# Mutating a helical minibinder against a VRR-NUC domain protein

The target is a VRR-NUC domain-containing protein from Spirochaetales, or possibly one domain of it.

Target sequence: MNALRDVPESEVVREVKEVIRITGLKLQRINTGSFAIGEGRAKRFVKTAEAGTLDFEGYDNFGRFLAIECKRPVGGRLSDAQAARIGDINRKGGVAFVVISGNEALEKLREAGCI

The site spans two helical stretches and nearby loops, including the segment at the target's N-terminus. It mixes charged side chains with hydrophobic ones. The binder is a 94-residue minibinder with three helices.

Starting sequence: DAAADAEDAADDAEDQALLDRFEQLIETGDMPPHILLFKIQRSYRFYLHLYRYLAAQGYNTRRYRRSLRRLRRIIRRLRRLIRRTRRRIRRARQ

A model of the two together, with the target as the first chain:
């Protein structure tokens, strides 16, 4: 029985939003997809953010750039662009990580000294 | 102040709406009971972690204490339903 596969990414996103709310961290949810503008033959797609931008980005209480990516527990995968951005943020003194739950987000924020 | 109270009330309403959905899923049977129990227990463990974080900071925990009490009741109800269903299946095989 693998009930974890029934946990969608949207549930992880909701949990992380609540963690951000209660901790008071200044992170903004970023729309990382694309959306259509116009109709019919005039329809076009507009990207909302640079490739690799994480679900939540902002700063911690020390001014460090802080970014959190949410993935569903089963089958969630980072794109190459996301993995590269996480690595770049961490190398430059920011804090970036992937989580599959709000509990993991709290744990990682605490370990990094963000809370 | 009134703005802070309104925000707290909205947050509590969102929690209760989630719990209402869990109870609705129990009543309708639209989700396999073992999957539903897993999701409810996941929510319980998450709310418990939030409660512990706030308590350690000395902040108000009333919202999460209320939700945790209700989640425990929902979990007990669902576990009873699962046991009753298993007994019926065993008896039908005899």
């Amino acid at each position: 029985m693998n009930a974890l596969r029934d946990v969608p990414e949207s549930e992880v996103v909701r949990e992380v939003k609540e963690v951000i709310r209660i901790t008071g961290l200044k992170l903004q949810r970023i729309n990382t997809g694309s959306f259509a503008i116009g109709e019919g033959r005039a329809k076009r797609f507009v990207k909302t953010a640079e490739a690799g931008t994480l679900d939540f980005e902002g700063y911690d209480n020390f001014g460090r750039f802080l970014a959190i990516e949410c993935k569903r527990p089963v089958g969630g995968r980072l794109s190459d662009a996301q993995a590269a951005r996480i690595g770049d943020i961490n190398r430059k003194g920011g804090v970036a990580f992937v989580v599959i739950s709000g509990n993991e987000a709290l744990e990682k924020l605490r370990e990094a000294g963000c809370i | 102040d009134a703005a802070a109270d309104a925000e707290d009330a909205a947050d509590d309403a969102e929690d209760q709406a989630l719990l209402d959905r869990f109870e609705q899923l129990i009543e309708t049977g639209d989700m396999p009971p073992h999957i539903l129990l897993f999701k409810i227990q996941r929510s319980y463990r998450f709310y418990l972690h939030l409660y512990r974080y706030l308590a350690a900071q000395g902040y108000n925990t009333r919202r999460y204490r209320r939700s945790l009490r209700r989640l425990r009741r929902i979990i007990r109800r669902l576990r009873r339903l699962i046991r009753r269903t298993r007994r019926r299946i065993r008896r039908a095989r005899q």

The structures here are computed, so every effect on binding is a prediction and not a measurement. Each candidate is made from, and compared with, the best design so far, called the template. The starting sequence is the first template.

## Candidate 1: F46V and R63S

Problem: What happens when binder F46 in helix 2 becomes valine and R63 in helix 3 becomes serine?

Solution: The result is a much poorer predicted binder, with no reliable placement on the target. In the template, F46 rests against target E15, E18, V19 and G102, and R63 pairs with target E18. Shorter side chains probably cannot keep these contacts, though neither mutation can be blamed alone.

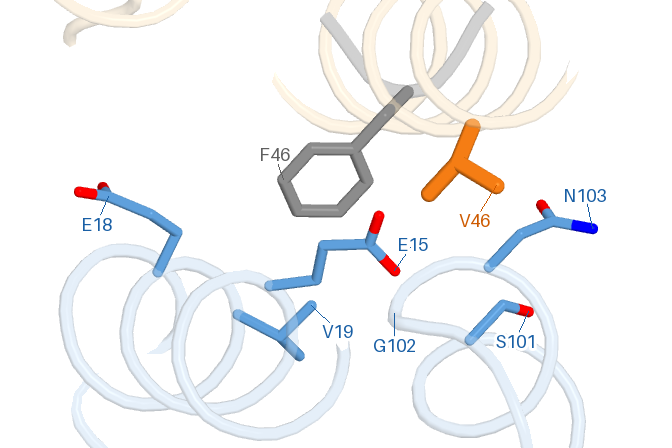
F46V near target E15, E18, V19 and G102, with the old side chain gray, the new one orange and target residues blue. Only one of the repeated predictions is pictured each time, with dashes for its possible hydrogen bonds; the description keeps to bonds found in a majority of the models.

## Candidate 2: R42N and F46D

Problem: How does helix 2 respond to R42N together with F46D?

Solution: This candidate is a far poorer predicted binder, and its position is uncertain. The template's R42 touches target V7, forms salt bridges with E11 and E15, and hydrogen-bonds to the I100 backbone. Removing a positive charge while adding a negative one plausibly suits this acidic patch badly.

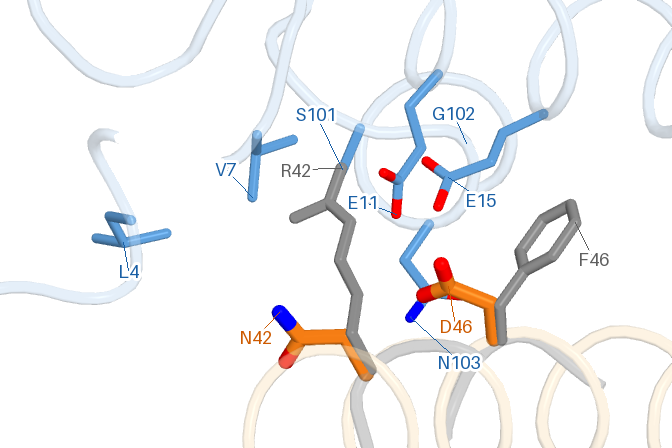
R42N and F46D laid onto the template's pose, near target V7, E11, E15 and G102.

## Candidate 3: R42K and Y53E

Problem: Suppose helix 2 takes R42K, which keeps a positive charge, and Y53E, which adds a negative one. What follows?

Solution: A much poorer predicted binder results. K42 still pairs with target E11 and E15 but misses the I100 backbone. Binder Y53 covers target I22, T23 and L106, whereas E53 keeps only L106 and pairs with R110. Binder H49 also loses its hydrogen bond to target N103. The new salt bridge and added packing by binder L54 apparently cannot compensate.

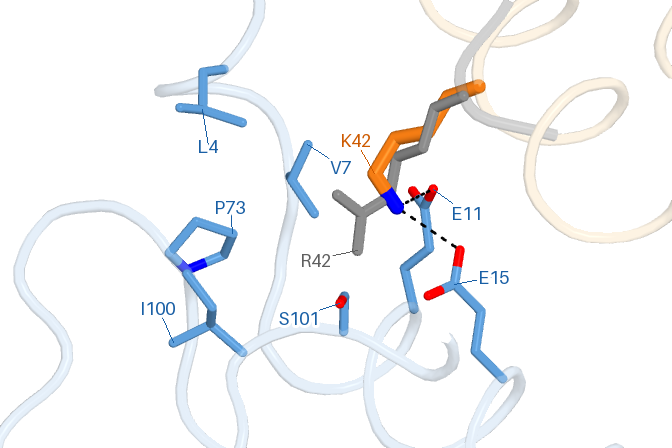
R42K with target V7, E11, E15 and I100.

## Candidate 4: L50P

Problem: What does proline do in place of binder L50, within helix 2?

Solution: L50P makes a poorer predicted binder. Either residue touches target I22, but the salt bridges from binder D11 to target R21 and binder K39 to target E11 disappear. Proline lacks the backbone NH that a helix uses, so it may disturb how the binder sits.

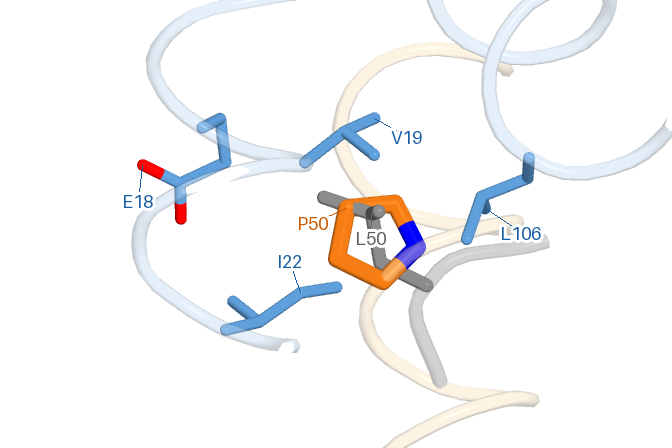
L50P beside target E18, V19, I22 and L106.

## Candidate 5: N60S

Problem: How does the binder fare with serine replacing N60 in a loop?

Solution: It is a comparable predicted binder, and the template stays. Neither side chain makes lasting contact with the target, which probably explains the indifference.

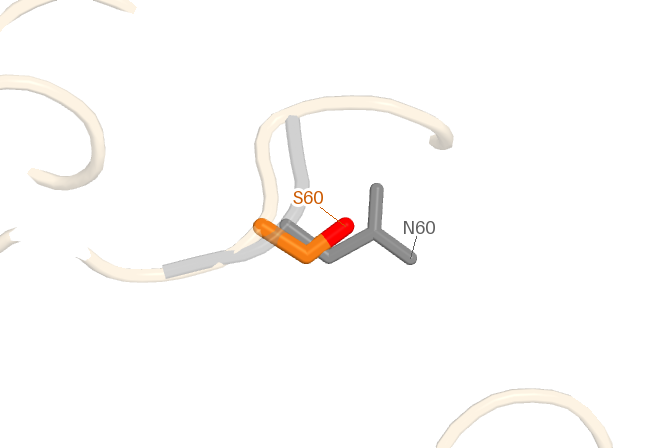
N60S, with no target residue close enough to draw.

## Candidate 6: L50A and Y53I

Problem: L50A and Y53I both put aliphatic side chains on helix 2. What is their joint effect?

Solution: They give a far poorer predicted binder that finds no dependable pose. In the template, L50 and Y53 converge on target I22, and Y53 extends to target T23 and L106. Shrinking both may leave too little surface to cover this patch.

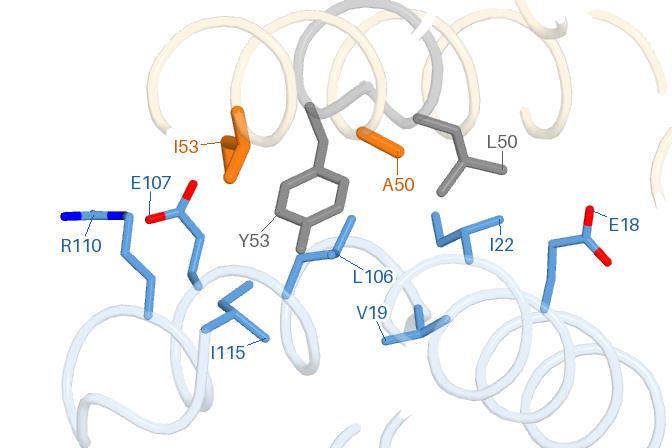
L50A and Y53I near target V19, I22, L106 and I115.

## Candidate 7: R42N

Problem: What does R42N in helix 2 do on its own?

Solution: It suffices to make a much poorer predicted binder. N42 only grazes target N103, giving up arginine's contacts with target V7, E11, E15 and I100. Binder K39 also loses its hydrogen bond to the target D6 backbone. Asparagine seems to lack both the reach and the charge needed here.

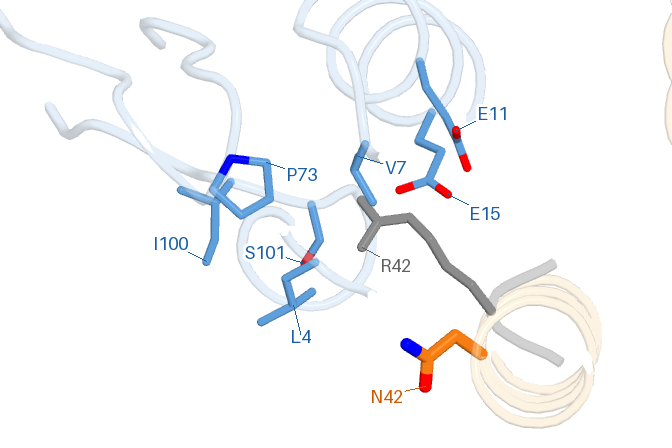
R42N among target V7, E11, E15 and I100.

## Candidate 8: R42Q

Problem: Glutamine is one carbon longer than asparagine. Where does R42Q stand against the template?

Solution: It is a poorer predicted binder, though by less than R42N. Q42 likewise just brushes target N103, and arginine's salt bridges and backbone hydrogen bond are gone. The contacts do not explain the milder penalty.

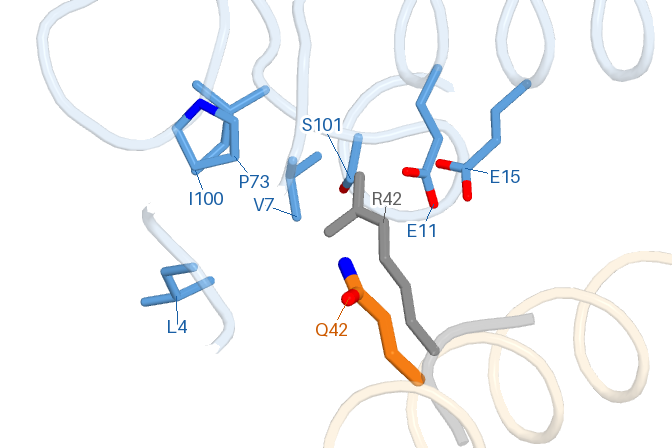
R42Q with target V7, E11, E15 and I100.

## Candidate 9: R63S and Y64F

Problem: What comes of changing neighbors in helix 3, with R63S and Y64F?

Solution: The pair yields a poorer predicted binder. Target E18 loses its salt bridge with binder R63 and its hydrogen bond with binder Y64. S63 has no stable partner, and F64, lacking the hydroxyl, merely skims target I22. Holding E18 seems to outweigh any relief from removing a positive charge near target R21.

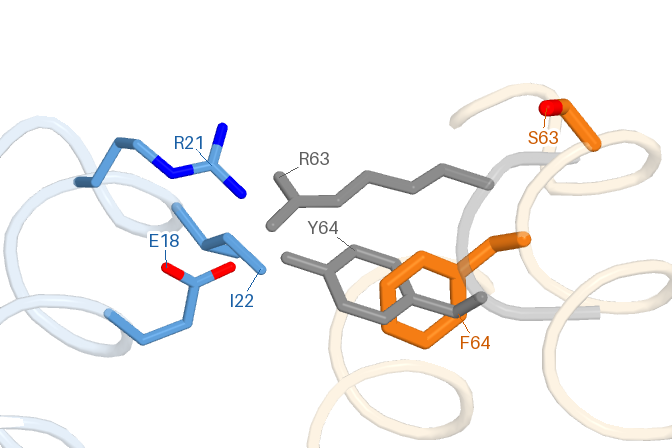
R63S and Y64F beside target E18, R21 and I22.

## Candidate 10: H49W

Problem: How does tryptophan compare with histidine at binder position 49, in helix 2?

Solution: H49W is a much poorer predicted binder. W49 still lies against target N103 and L106, but histidine's hydrogen bond to N103 is lost. This suggests that the position prefers a compact polar partner to a bulky ring.

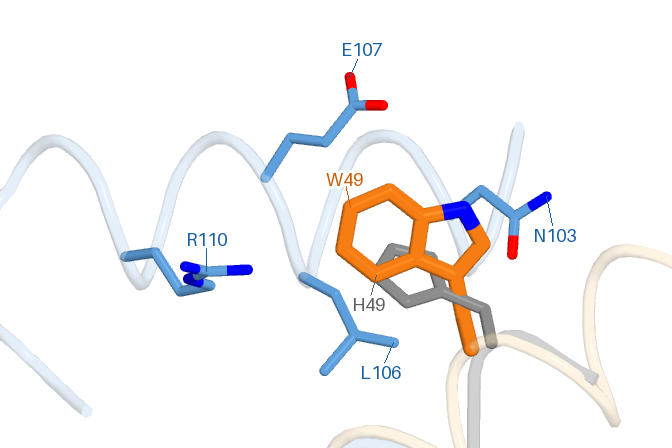
H49W near target N103, L106, E107 and R110.

## Candidate 11: R42H

Problem: What if histidine takes position 42 of the binder?

Solution: R42H gives a poorer predicted binder. H42 hydrogen-bonds to target E15 but reproduces neither arginine's salt bridges nor its bond to the target I100 backbone. Being shorter and mostly neutral, histidine is probably only a partial substitute.

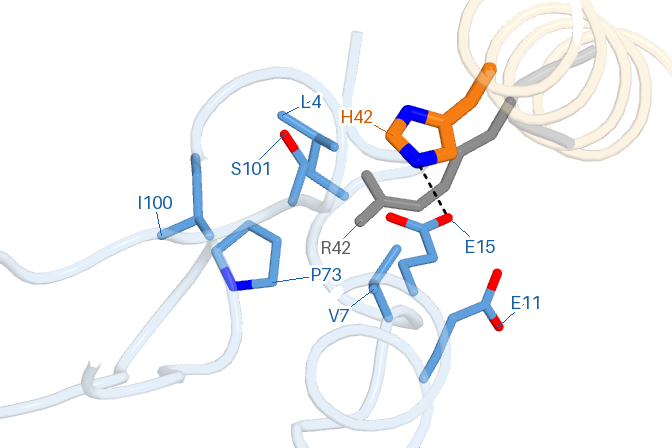
R42H among target V7, E11, E15 and I100.

## Candidate 12: F38H and F46L

Problem: Two phenylalanines in helix 2 change together, as F38H and F46L. With what result?

Solution: The candidate is a poorer predicted binder. H38 keeps the packing on target A3 and L4. L46 holds target E15 and G102 and adds N103, but releases E18 and V19, while binder Y53 slips off target I22. The contacts point toward position 46, although this pair cannot establish that.

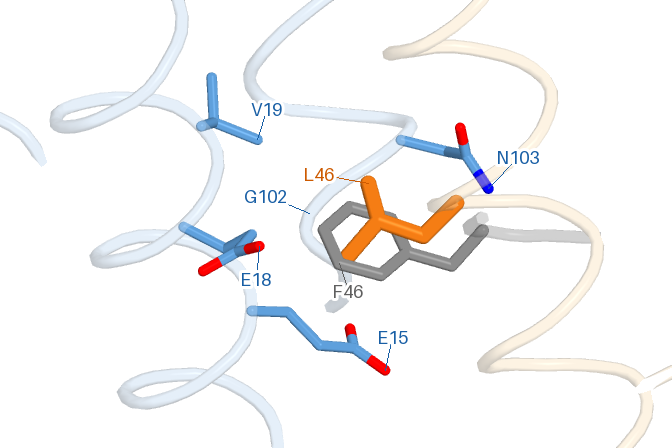
F46L with target E15, E18, V19, G102 and N103.

## Candidate 13: F46H

Problem: F46H exchanges one flat ring for another. How does the binder respond?

Solution: It becomes a far poorer predicted binder. H46 touches only target E15, losing E18, V19 and G102, although binder L50 now reaches V19. Despite the surrounding glutamates, this spot appears to want a large nonpolar ring, which can lie along the carbon portions of their side chains.

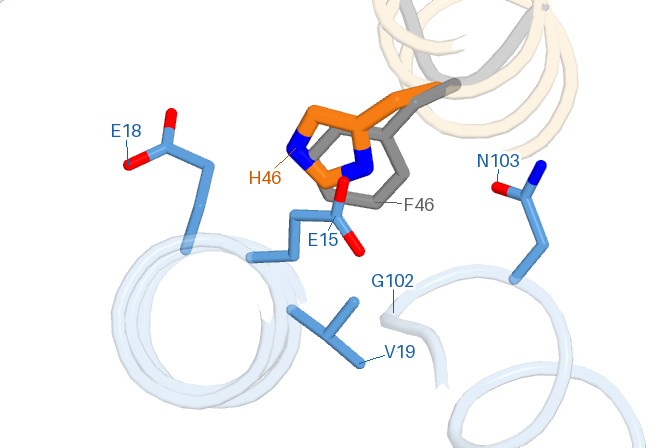
F46H beside target E15, E18, V19 and G102.

## Candidate 14: R42Y and L50I

Problem: What do R42Y and L50I, two turns apart on helix 2, produce?

Solution: They produce a much poorer predicted binder, with no trustworthy bound arrangement. Tyrosine cannot replace the salt bridges to target E11 and E15, and isoleucine's branching may alter packing on target I22. Their separate effects remain unknown.

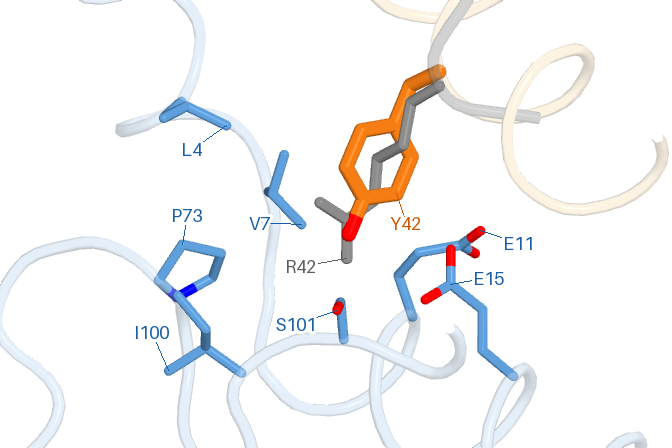
R42Y near target V7, E11, E15 and I100.

## Candidate 15: R42A and L54V

Problem: How do the smaller side chains of R42A and L54V serve helix 2?

Solution: Together they make a far poorer predicted binder. V54 settles against target I22, which binder L54 hardly reaches, but A42 has no persistent contact. Given the single mutations at position 42, losing arginine is the likelier cause.

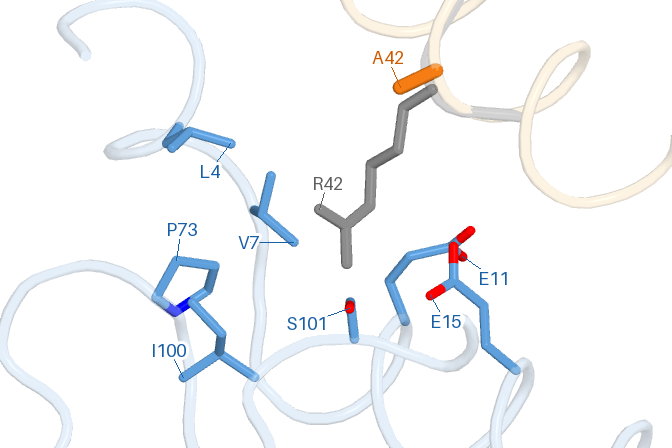
R42A with target V7, E11, E15 and I100.

## Candidate 16: R88V

Problem: What about replacing a different arginine, through R88V in helix 3?

Solution: This is about as good a predicted binder as the template, which is retained. Neither residue engages the target steadily, so an arginine's value seems to depend on where it sits.

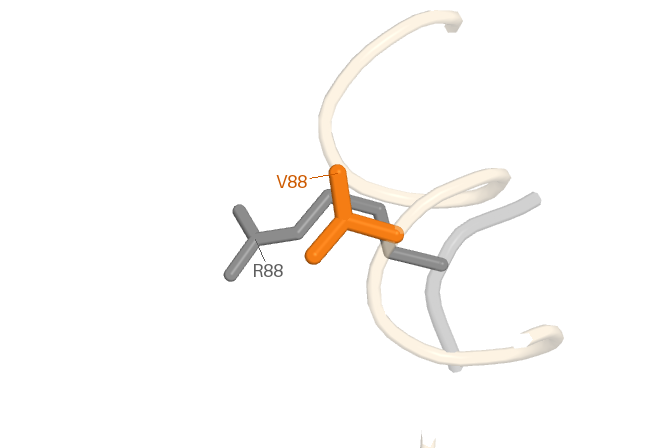
R88V, with no target residue near enough to show.

## Candidate 17: Y53I

Problem: What happens when helix 2 carries Y53I alone?

Solution: A much poorer predicted binder emerges. I53 keeps target I22 and L106 but loses T23, and binder H49 stops packing against target N103. New contacts from binder L50, L54 and Y64 do not rescue it. Tyrosine's long, flat side chain probably spans this patch better.

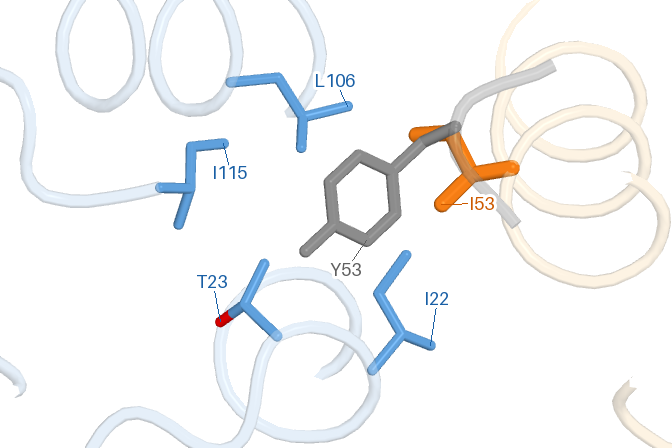
Y53I beside target I22, T23, L106 and I115.

## Candidate 18: F38W and H49N

Problem: In helix 2, F38W enlarges one side chain and H49N shrinks another. What is the net effect?

Solution: The candidate is a better predicted binder and becomes the template, carrying both mutations forward. Where F38 meets target A3 and L4, W38 lies along target R5, D6 and V7. N49 gives up target L106 but keeps the hydrogen bond to N103. The broader ring and compact amide may each suit their surroundings, but neither is tested alone. The gain comes even though binder K39 loses its salt bridge to target E11.

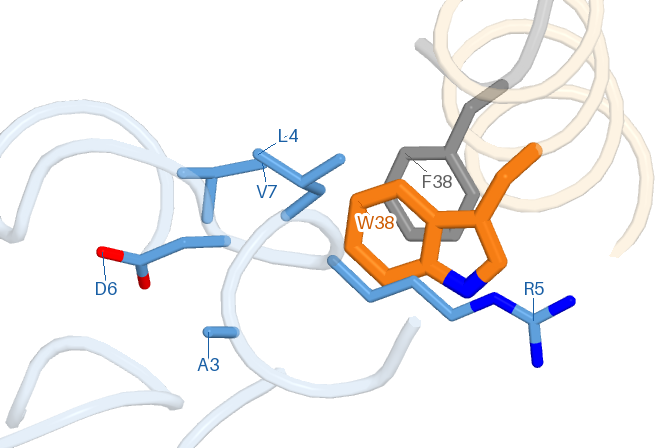
F38W along target A3, L4, R5, D6 and V7.

## Candidate 19: D11A

Problem: On this new template, what does D11A in helix 1 do?

Solution: It gives a better predicted binder and is kept. D11 pairs with target R21 in the starting design but only brushes it in this template, and A11 scarcely meets target E18 and R21. New salt bridges form nearby: binder D8 with target R21, binder E14 with target K17, and binder D15 with target R14. Alanine may ease repulsion near target E18 or steady the helix, letting its neighbors pair up.

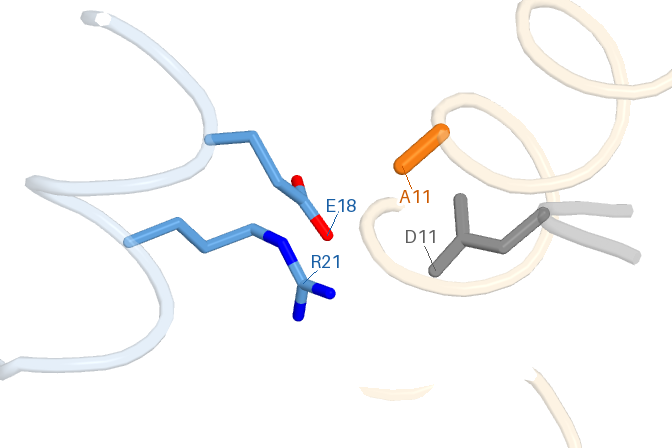
D11A near target E18 and R21.

## What the target wants from a binder

The best design overall is candidate 19, carrying D11A, F38W and H49N. It is a far better predicted binder than the start, with a confidently modelled interface.

Final sequence: DAAADAEDAAADAEDQALLDRFEQLIETGDMPPHILLWKIQRSYRFYLNLYRYLAAQGYNTRRYRRSLRRLRRIIRRLRRLIRRTRRRIRRARQ

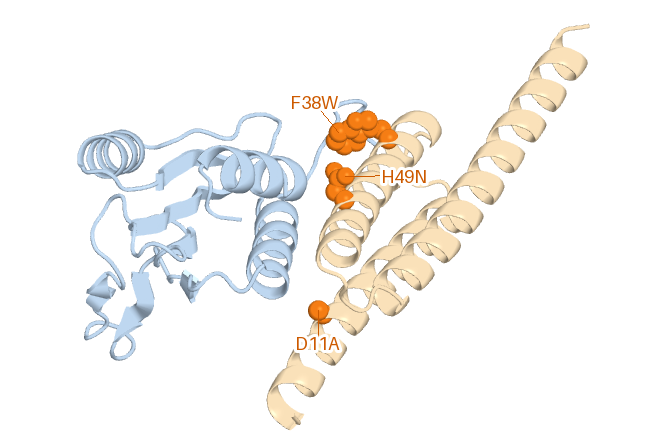
The final complex, with the target pale blue, the binder pale orange, and D11A, F38W and H49N as orange spheres.

The predictions favor an interface built on binder helix 2. Position 42 needs arginine, which reaches target E15 and the I100 backbone. Position 46 prefers phenylalanine against target E15, V19 and G102. Binder L50 and Y53 cover target I22, with the tyrosine extending to T23 and I115. Tryptophan at 38, on the target's N-terminal loop, is favored together with asparagine at 49, hydrogen-bonded to target N103.

On the flanks, the predictions favor keeping binder R63 and Y64 on target E18. They also favor alanine at binder position 11, amid acidic residues that meet target R14, K17 and R21.

They disfavor neutral replacements at binder position 42, smaller or polar residues at 46, tryptophan at 49, proline at 50 and loss of the ring at 53. The mutations tried away from the interface, at 60 and 88, make little predicted difference.